The target was a glycosyltransferase from Enterobacter.

Target sequence: MKAFVFVNDNGAAYCRYAKNEIPAQFVYGVSKLEKMGFEVKVGEGRLFKDLVSFWKFKPDLFFMPFLKRKTMLYFILAKIFMFPTKFAGWMHLDVFSPPGSRLKRMIHSLLLPFLQLYVKRIDAIFFLSDKTREEIILSRQLPQDRCHFVPWGGRRIFTPPLLKCAMMIKSFLQGERIGISRQ

Starting binder sequence: MNEELLRKGKLPAADIIELVIEAKSVNEILQIVYSSFPKRSIENFLDLLEAAQESPDDNAGQIYFLMFDYYSKNIGKFSKEDQKKIDEVLAR

A model of the two together, with the target as the first chain:
């Protein structure tokens, strides 16, 4: 299985993890995907280059450690070329919130209906806070069965949530029904 | 609450954690922390980072990630000495 990892920060976190400078939780399950046998390609944080790389790679998974409005472009590209790519990622910011700039507000309001359609079609969305997960499901009318609370864990429960995230993604990609619908 | 201290980056970490615990939306959390992060001294930034890391609250986990994200995107604004201190907290 092939996974493309979206990056908006020139891959800095992944590079530092690869150098053993930060722990694996800061790459949000990417290390678990590799350990599960995924062929992983990490974006460079350059939109055009990354769109071309995505198109050439034709991944089974597009993974978003940080879900951004620009990730909709990858979804559109996948639909245009009929890629069976699954989309999964972490919502750390409300992508529906209008930006502060007046010009960006106008662009945002034009894009908002398409963003809503896109986000409702994401296969799995992960949240670090159940309070914010519940608020976003209600306020943005997102499908509850695709919105998962996966806590950071702190020091007391540090490791299992990232494994759970990776296992859920693998199950979606394989089309397997786990038969356990919790959370 | 001391809204001016928050905007100046001087609100103590414990008070920020209390505000975040009581936040009702993602936008409320973002307003609390993004207005504060650029203004905080390294000592105040480290205090908040440690407080968020150690808190069992789910919203504190969100703040811990947002502080890591800010640090990663703005790493050039931190001295090498400050980067070492931040990296030590992140490695715990």

All structures and the effects of every substitution were inferred from computational predictions, not measured.

## Candidate 1: position 87

The binder received proline in place of Asp87, a helix 6 residue that formed a salt bridge with the target's Arg16. The calculation disfavored this, and the starting design remained the template for further substitutions. The candidate could not be placed reliably on the target. Proline removed the charge and may also have distorted the helix.

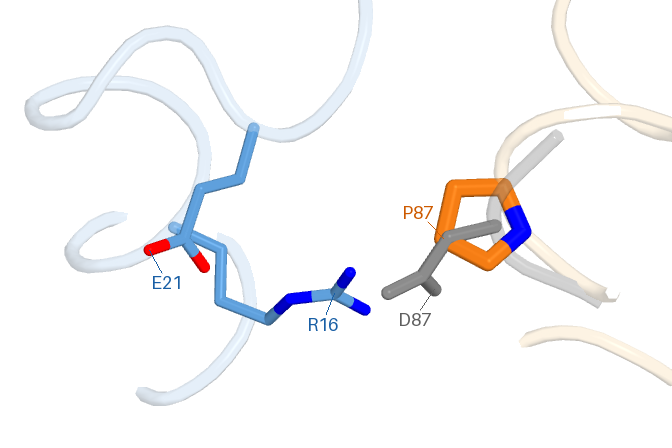
Proline (orange) in place of Asp87 (gray), overlaid on the earlier pose, with target residues Arg16 and Glu21 (blue). The close-ups each come from a single predicted structure, whose polar contacts are dashed; the discussion ignores those that don't recur across predictions.

## Candidate 2: position 30

Helix 3 took glutamine in place of Leu30, which rested against the target's Leu93. This candidate outperformed the starting design in silico and became the template. Gln30 kept that contact and added a hydrogen bond to the backbone of target Asp94, which the binder's Asn27 now also touched. Glutamine probably suited a spot where a hydrophobic side chain lay beside accessible backbone.

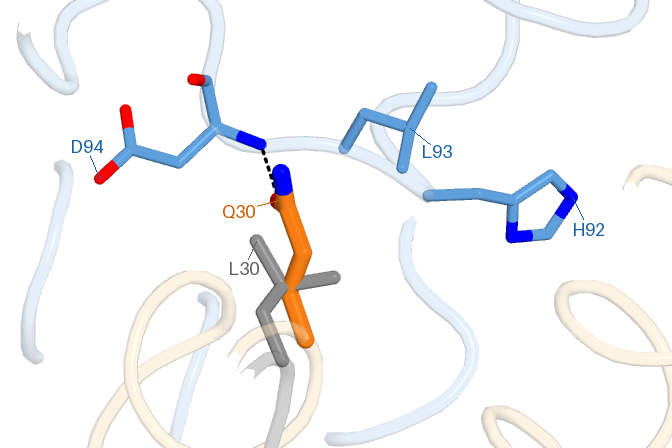
Glutamine in place of Leu30, with target His92, Leu93 and Asp94.

## Candidate 3: positions 21 and 68

This candidate combined leucine in place of Ile21 (helix 2) with glutamine in place of Phe68 (helix 5). Ile21 hydrogen-bonded through its backbone to target Lys131, while Phe68 lay against target Phe26 and Tyr28. The pair underperformed in silico and was dropped.

Leu21 preserved the backbone bond, but Gln68 retained only Phe26. Elsewhere, the binder's Tyr34 and Gln53 reached target Leu93 and Arg155, and its Asp58 left target Ser129. Reduced aromatic packing was a plausible cause, though neither substitution was tested alone.

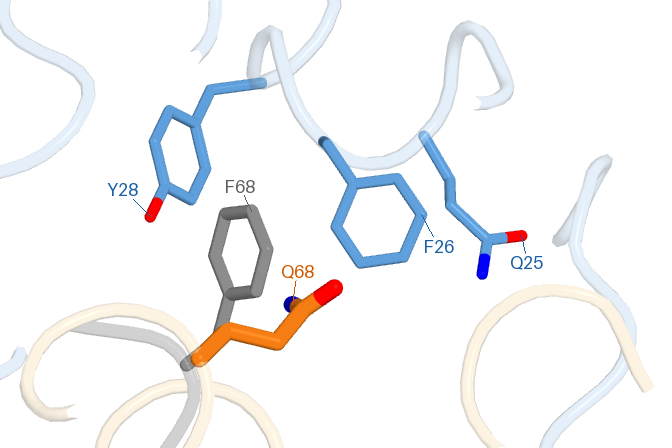
Glutamine in place of Phe68, with target Gln25, Phe26 and Tyr28.

## Candidate 4: position 62

Next came glutamate in place of Gln62, a helix 5 residue that touched target Leu128 and hydrogen-bonded to both the backbone and side chain of target His92. The calculation showed no real preference, so the template stood. Glu62 lost only the backbone bond, and its similar shape may have been sufficient.

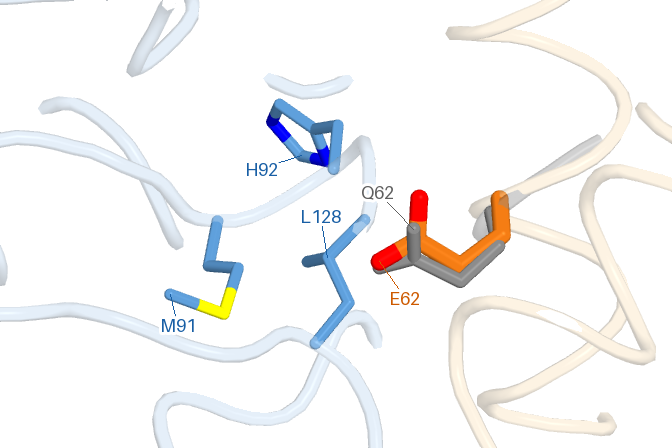
Glutamate in place of Gln62, with target Met91, His92 and Leu128.

## Candidate 5: position 91

Helix 6 received phenylalanine in place of Ala91, which only grazed the target's Pro23 and Gln25. Favored by the calculation, this became the template. The ring settled against target Ile22, Pro23 and Phe26, although the binder's Gln62 lost its bond to the side chain of target His92. The gain likely came from covering a hydrophobic patch largely beyond alanine's reach.

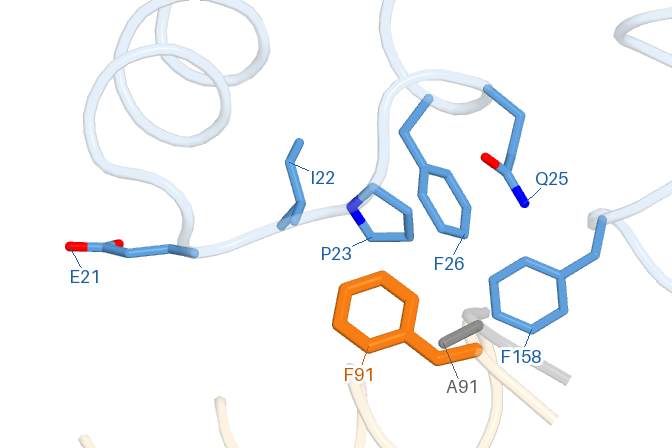
Phenylalanine in place of Ala91, with target residues including Ile22, Pro23 and Phe26.

## Candidate 6: position 87

The substitution was tyrosine in place of Asp87, the salt-bridge partner of target Arg16. It underperformed in silico and was set aside. Tyr87 lay on target Ile22 and Pro23, while the binder's Leu66, Lys73 and Phe91 lost contact with target His92, Asn8 and Ile22, respectively. Together with the proline result, this suggested that the charge pair mattered.

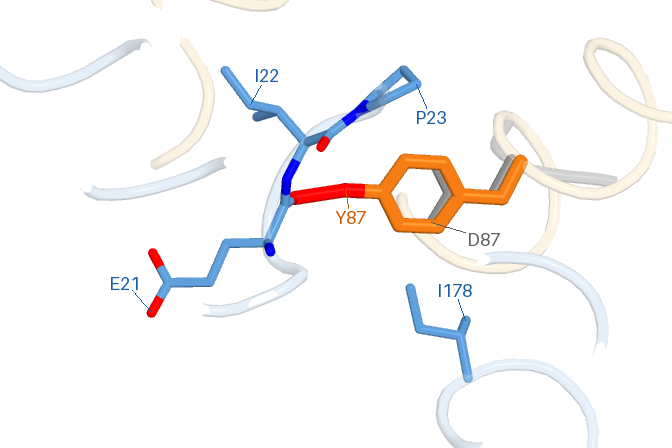
Tyrosine in place of Asp87, with the old binder overlaid on the new pose near target Glu21, Ile22 and Pro23.

## Candidate 7: position 62

This candidate carried tyrosine in place of Gln62, which by then hydrogen-bonded only to the backbone of target His92. The calculation strongly disfavored it, and glutamine stayed. Tyr62 pressed against target His92, Leu128 and Thr132 without a hydrogen bond, and the binder's Leu66 lost contact with His92. Since glutamate had been tolerated, the ring was probably too bulky for a site suited to slimmer polar groups.

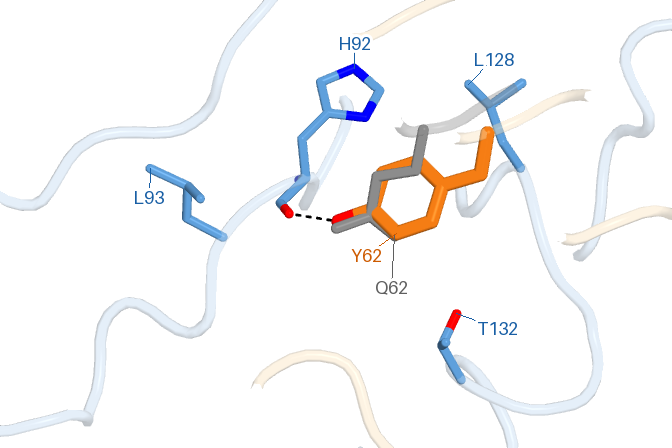
Tyrosine in place of Gln62, with target His92, Leu93, Leu128 and Thr132.

## Candidate 8: position 91

Isoleucine was tried in place of Phe91, which covered target Ile22, Pro23 and Phe26. The template outperformed this candidate in silico and was retained. Ile91 reached Pro23 and Phe26 but missed Ile22, and the binder's Lys73 left target Asn8. The shorter, branched side chain apparently could not span the patch.

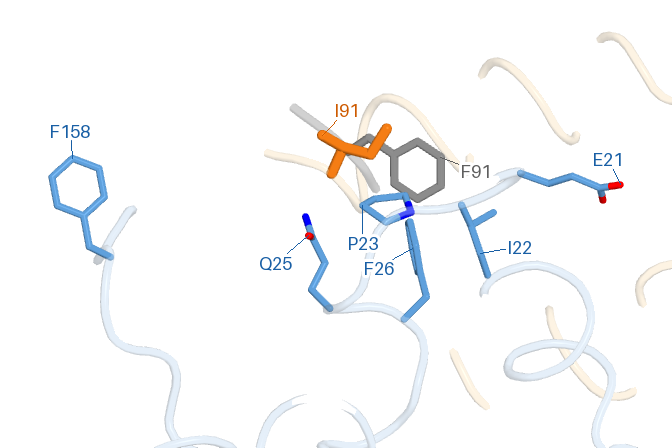
Isoleucine in place of Phe91, with target residues including Ile22, Pro23 and Phe26.

## Candidate 9: position 90

Helix 6 took proline in place of Leu90, which leaned on target Phe26. This was disfavored by the calculation and discarded. Pro90 made no consistent contact, and neighboring Phe91 lost target Ile22 and Pro23. The binder's Asp58 gained contacts with target Pro151 and Gly153, and its Phe65 with target Leu162. Proline, lacking a backbone amide hydrogen, may have unsettled the helix end that presented Phe91.

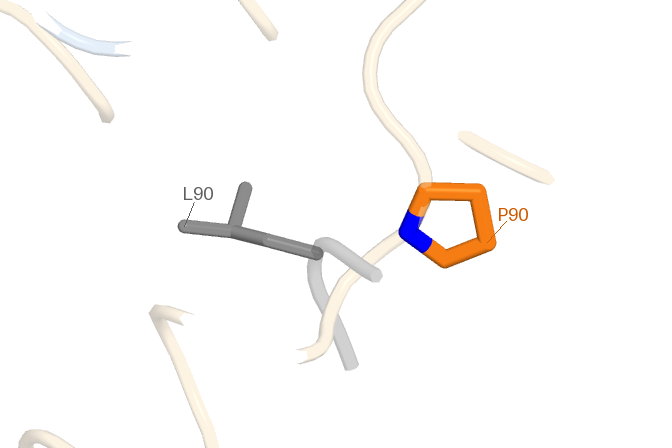
Proline in place of Leu90, with the old binder overlaid on the new pose and no target residue near enough to draw.

## Candidate 10: position 72

Methionine went in place of Ser72, a helix 5 residue that just brushed target Ala12 and Ala13. The result was about even in silico, leaving the template unchanged. Met72 nestled against both alanines and target Asp9, while the binder's Phe65 lost target Tyr28. The gain and loss may have canceled.

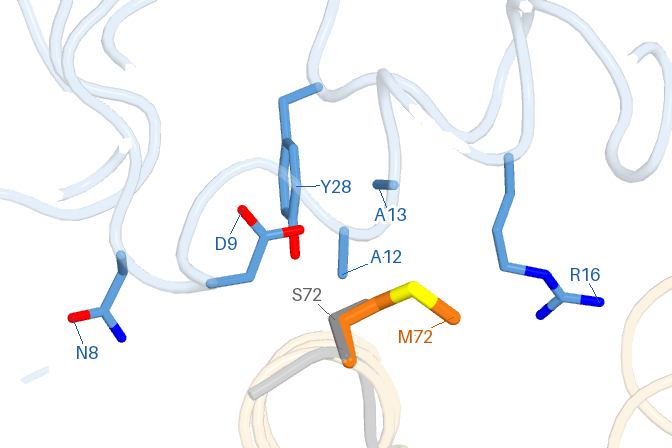
Methionine in place of Ser72, with target residues including Asp9, Ala12, Ala13 and Tyr28.

## Candidate 11: positions 65 and 72

Helix 5 received methionine in place of Phe65 and aspartate in place of Ser72. Phe65 had contacted target Tyr28, His92, Leu128 and Trp152, whereas Ser72 scarcely reached target Ala12 and Ala13. The calculation favored the pair, and both entered the template.

Met65 sat against target Tyr28, His92 and Phe158. Asp72 touched target Gly11 and hydrogen-bonded to Tyr28 and the backbone of Ala12 and Ala13. The binder's Ile75 reached Ala12, and its Lys73 traded target Asn8 for Gly11 and no longer lay near the like-charged target Lys68. Carboxylates pair well with exposed backbone amides, which could explain the gain, but neither substitution's share was isolated.

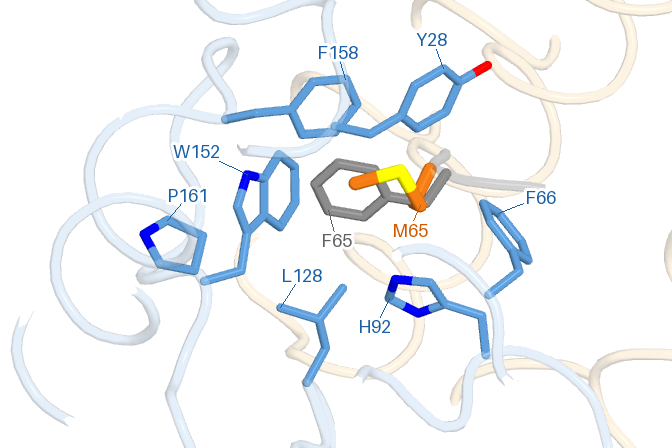
Methionine in place of Phe65, with target residues including Tyr28, His92, Trp152 and Phe158.

## Candidate 12: position 27

Helix 3 carried histidine in place of Asn27, which touched target Asp94 and hydrogen-bonded to target Ser97. The calculation was essentially indifferent, and asparagine stayed. His27 reproduced both interactions, suggesting that either polar side chain could serve.

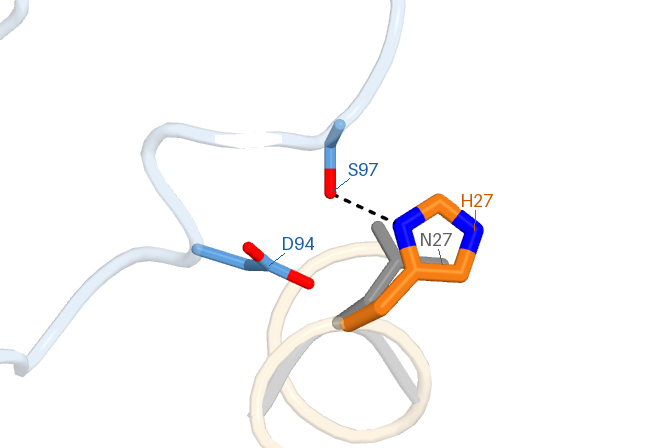
Histidine in place of Asn27, with target Asp94 and Ser97.

## Candidate 13: position 25

Arginine was introduced in place of Ser25, a loop residue lying against target Glu135. The candidate underperformed by a wide margin in silico and was dropped. No dependable arrangement of the complex emerged, so contacts could not explain the result. Despite the nearby negative charge, arginine may have been too large.

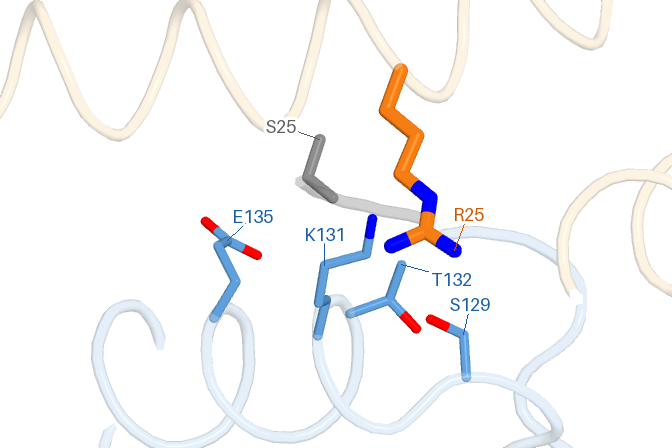
Arginine in place of Ser25, overlaid on the earlier pose, with target Ser129, Lys131, Thr132 and Glu135.

## Candidate 14: position 68

This candidate had tryptophan in place of Phe68, then in contact with target Ile22, Phe26, Tyr28 and Phe158. It roughly matched the template in silico and was not adopted. Trp68 kept those partners, reached target Ala13, and hydrogen-bonded to Tyr28 and the Phe26 backbone. The extra contacts brought no evident benefit, perhaps because phenylalanine already supplied the useful packing.

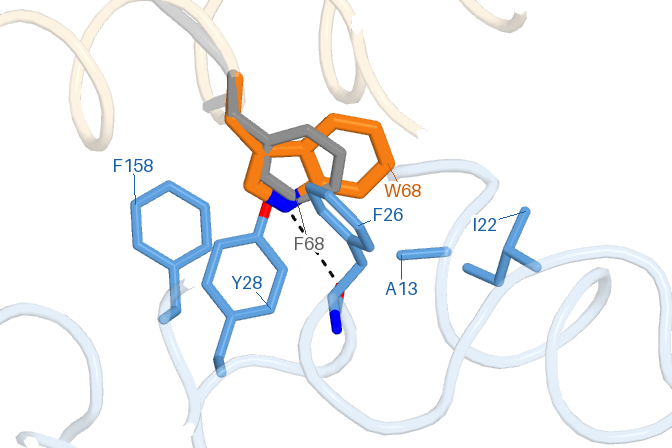
Tryptophan in place of Phe68, with target Ala13, Ile22, Phe26, Tyr28 and Phe158.

## Candidate 15: position 91

Methionine was tested in place of Phe91, whose ring spanned target Ile22, Pro23 and Phe26. The calculation disfavored the substitution, and the template held. Like isoleucine, methionine missed Ile22, again suggesting that a broad ring fitted best. Other contacts shifted too: the binder's Tyr64, Met65 and Phe68 lost packing against target Arg156, Tyr28 and Ile22, while its Asp58, Met65 and Asp69 gained contacts with target Trp152, Phe66 and Asn8.

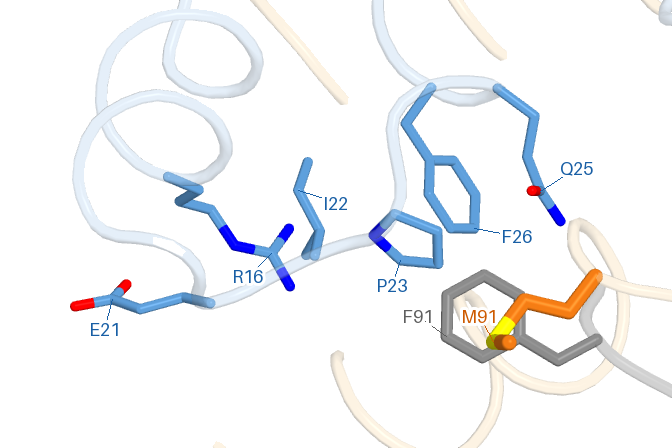
Methionine in place of Phe91, with target residues including Ile22, Pro23 and Phe26.

## The final template

Candidate 11 was the best overall and far outperformed the starting design in silico, with a confidently predicted interface. It carried the new residues Gln30, Met65, Asp72 and Phe91.

Final binder sequence: MNEELLRKGKLPAADIIELVIEAKSVNEIQQIVYSSFPKRSIENFLDLLEAAQESPDDNAGQIYMLMFDYYDKNIGKFSKEDQKKIDEVLFR

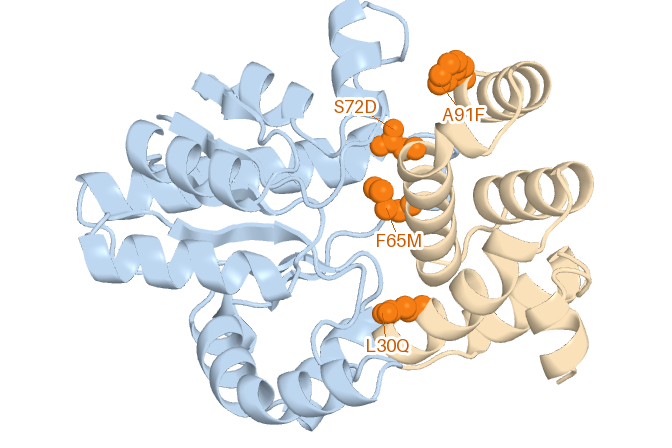
The final complex, with the target pale blue, the binder pale orange and the side chains that differ from the start as orange spheres.

## What the predictions favored

Binder helix 5 carried much of the modelled interface, supported by helices 3 and 6. Against the target's hydrophobic surface around Ile22, Pro23, Phe26 and Tyr28, the predictions favored phenylalanine at binder position 91, leucine at 90 and probably an aromatic ring at 68. Methionine at 65 and aspartate at 72 were favored as a pair.

Polar side chains appeared useful where they reached target backbone, as the binder's Gln30 did at Asp94, Gln62 at His92, and Asp72 at Ala12 and Ala13. Aspartate was preferred at binder position 87, opposite target Arg16. Glutamate at 62 and histidine at 27 were tolerated.

The predictions argued most strongly against tyrosine at binder position 62 and arginine at 25, both bulkier than the residues they replaced. They also disfavored proline at 87 or 90, trading the Asp87 salt bridge for tyrosine's packing, and exchanging the Phe91 ring for an aliphatic side chain.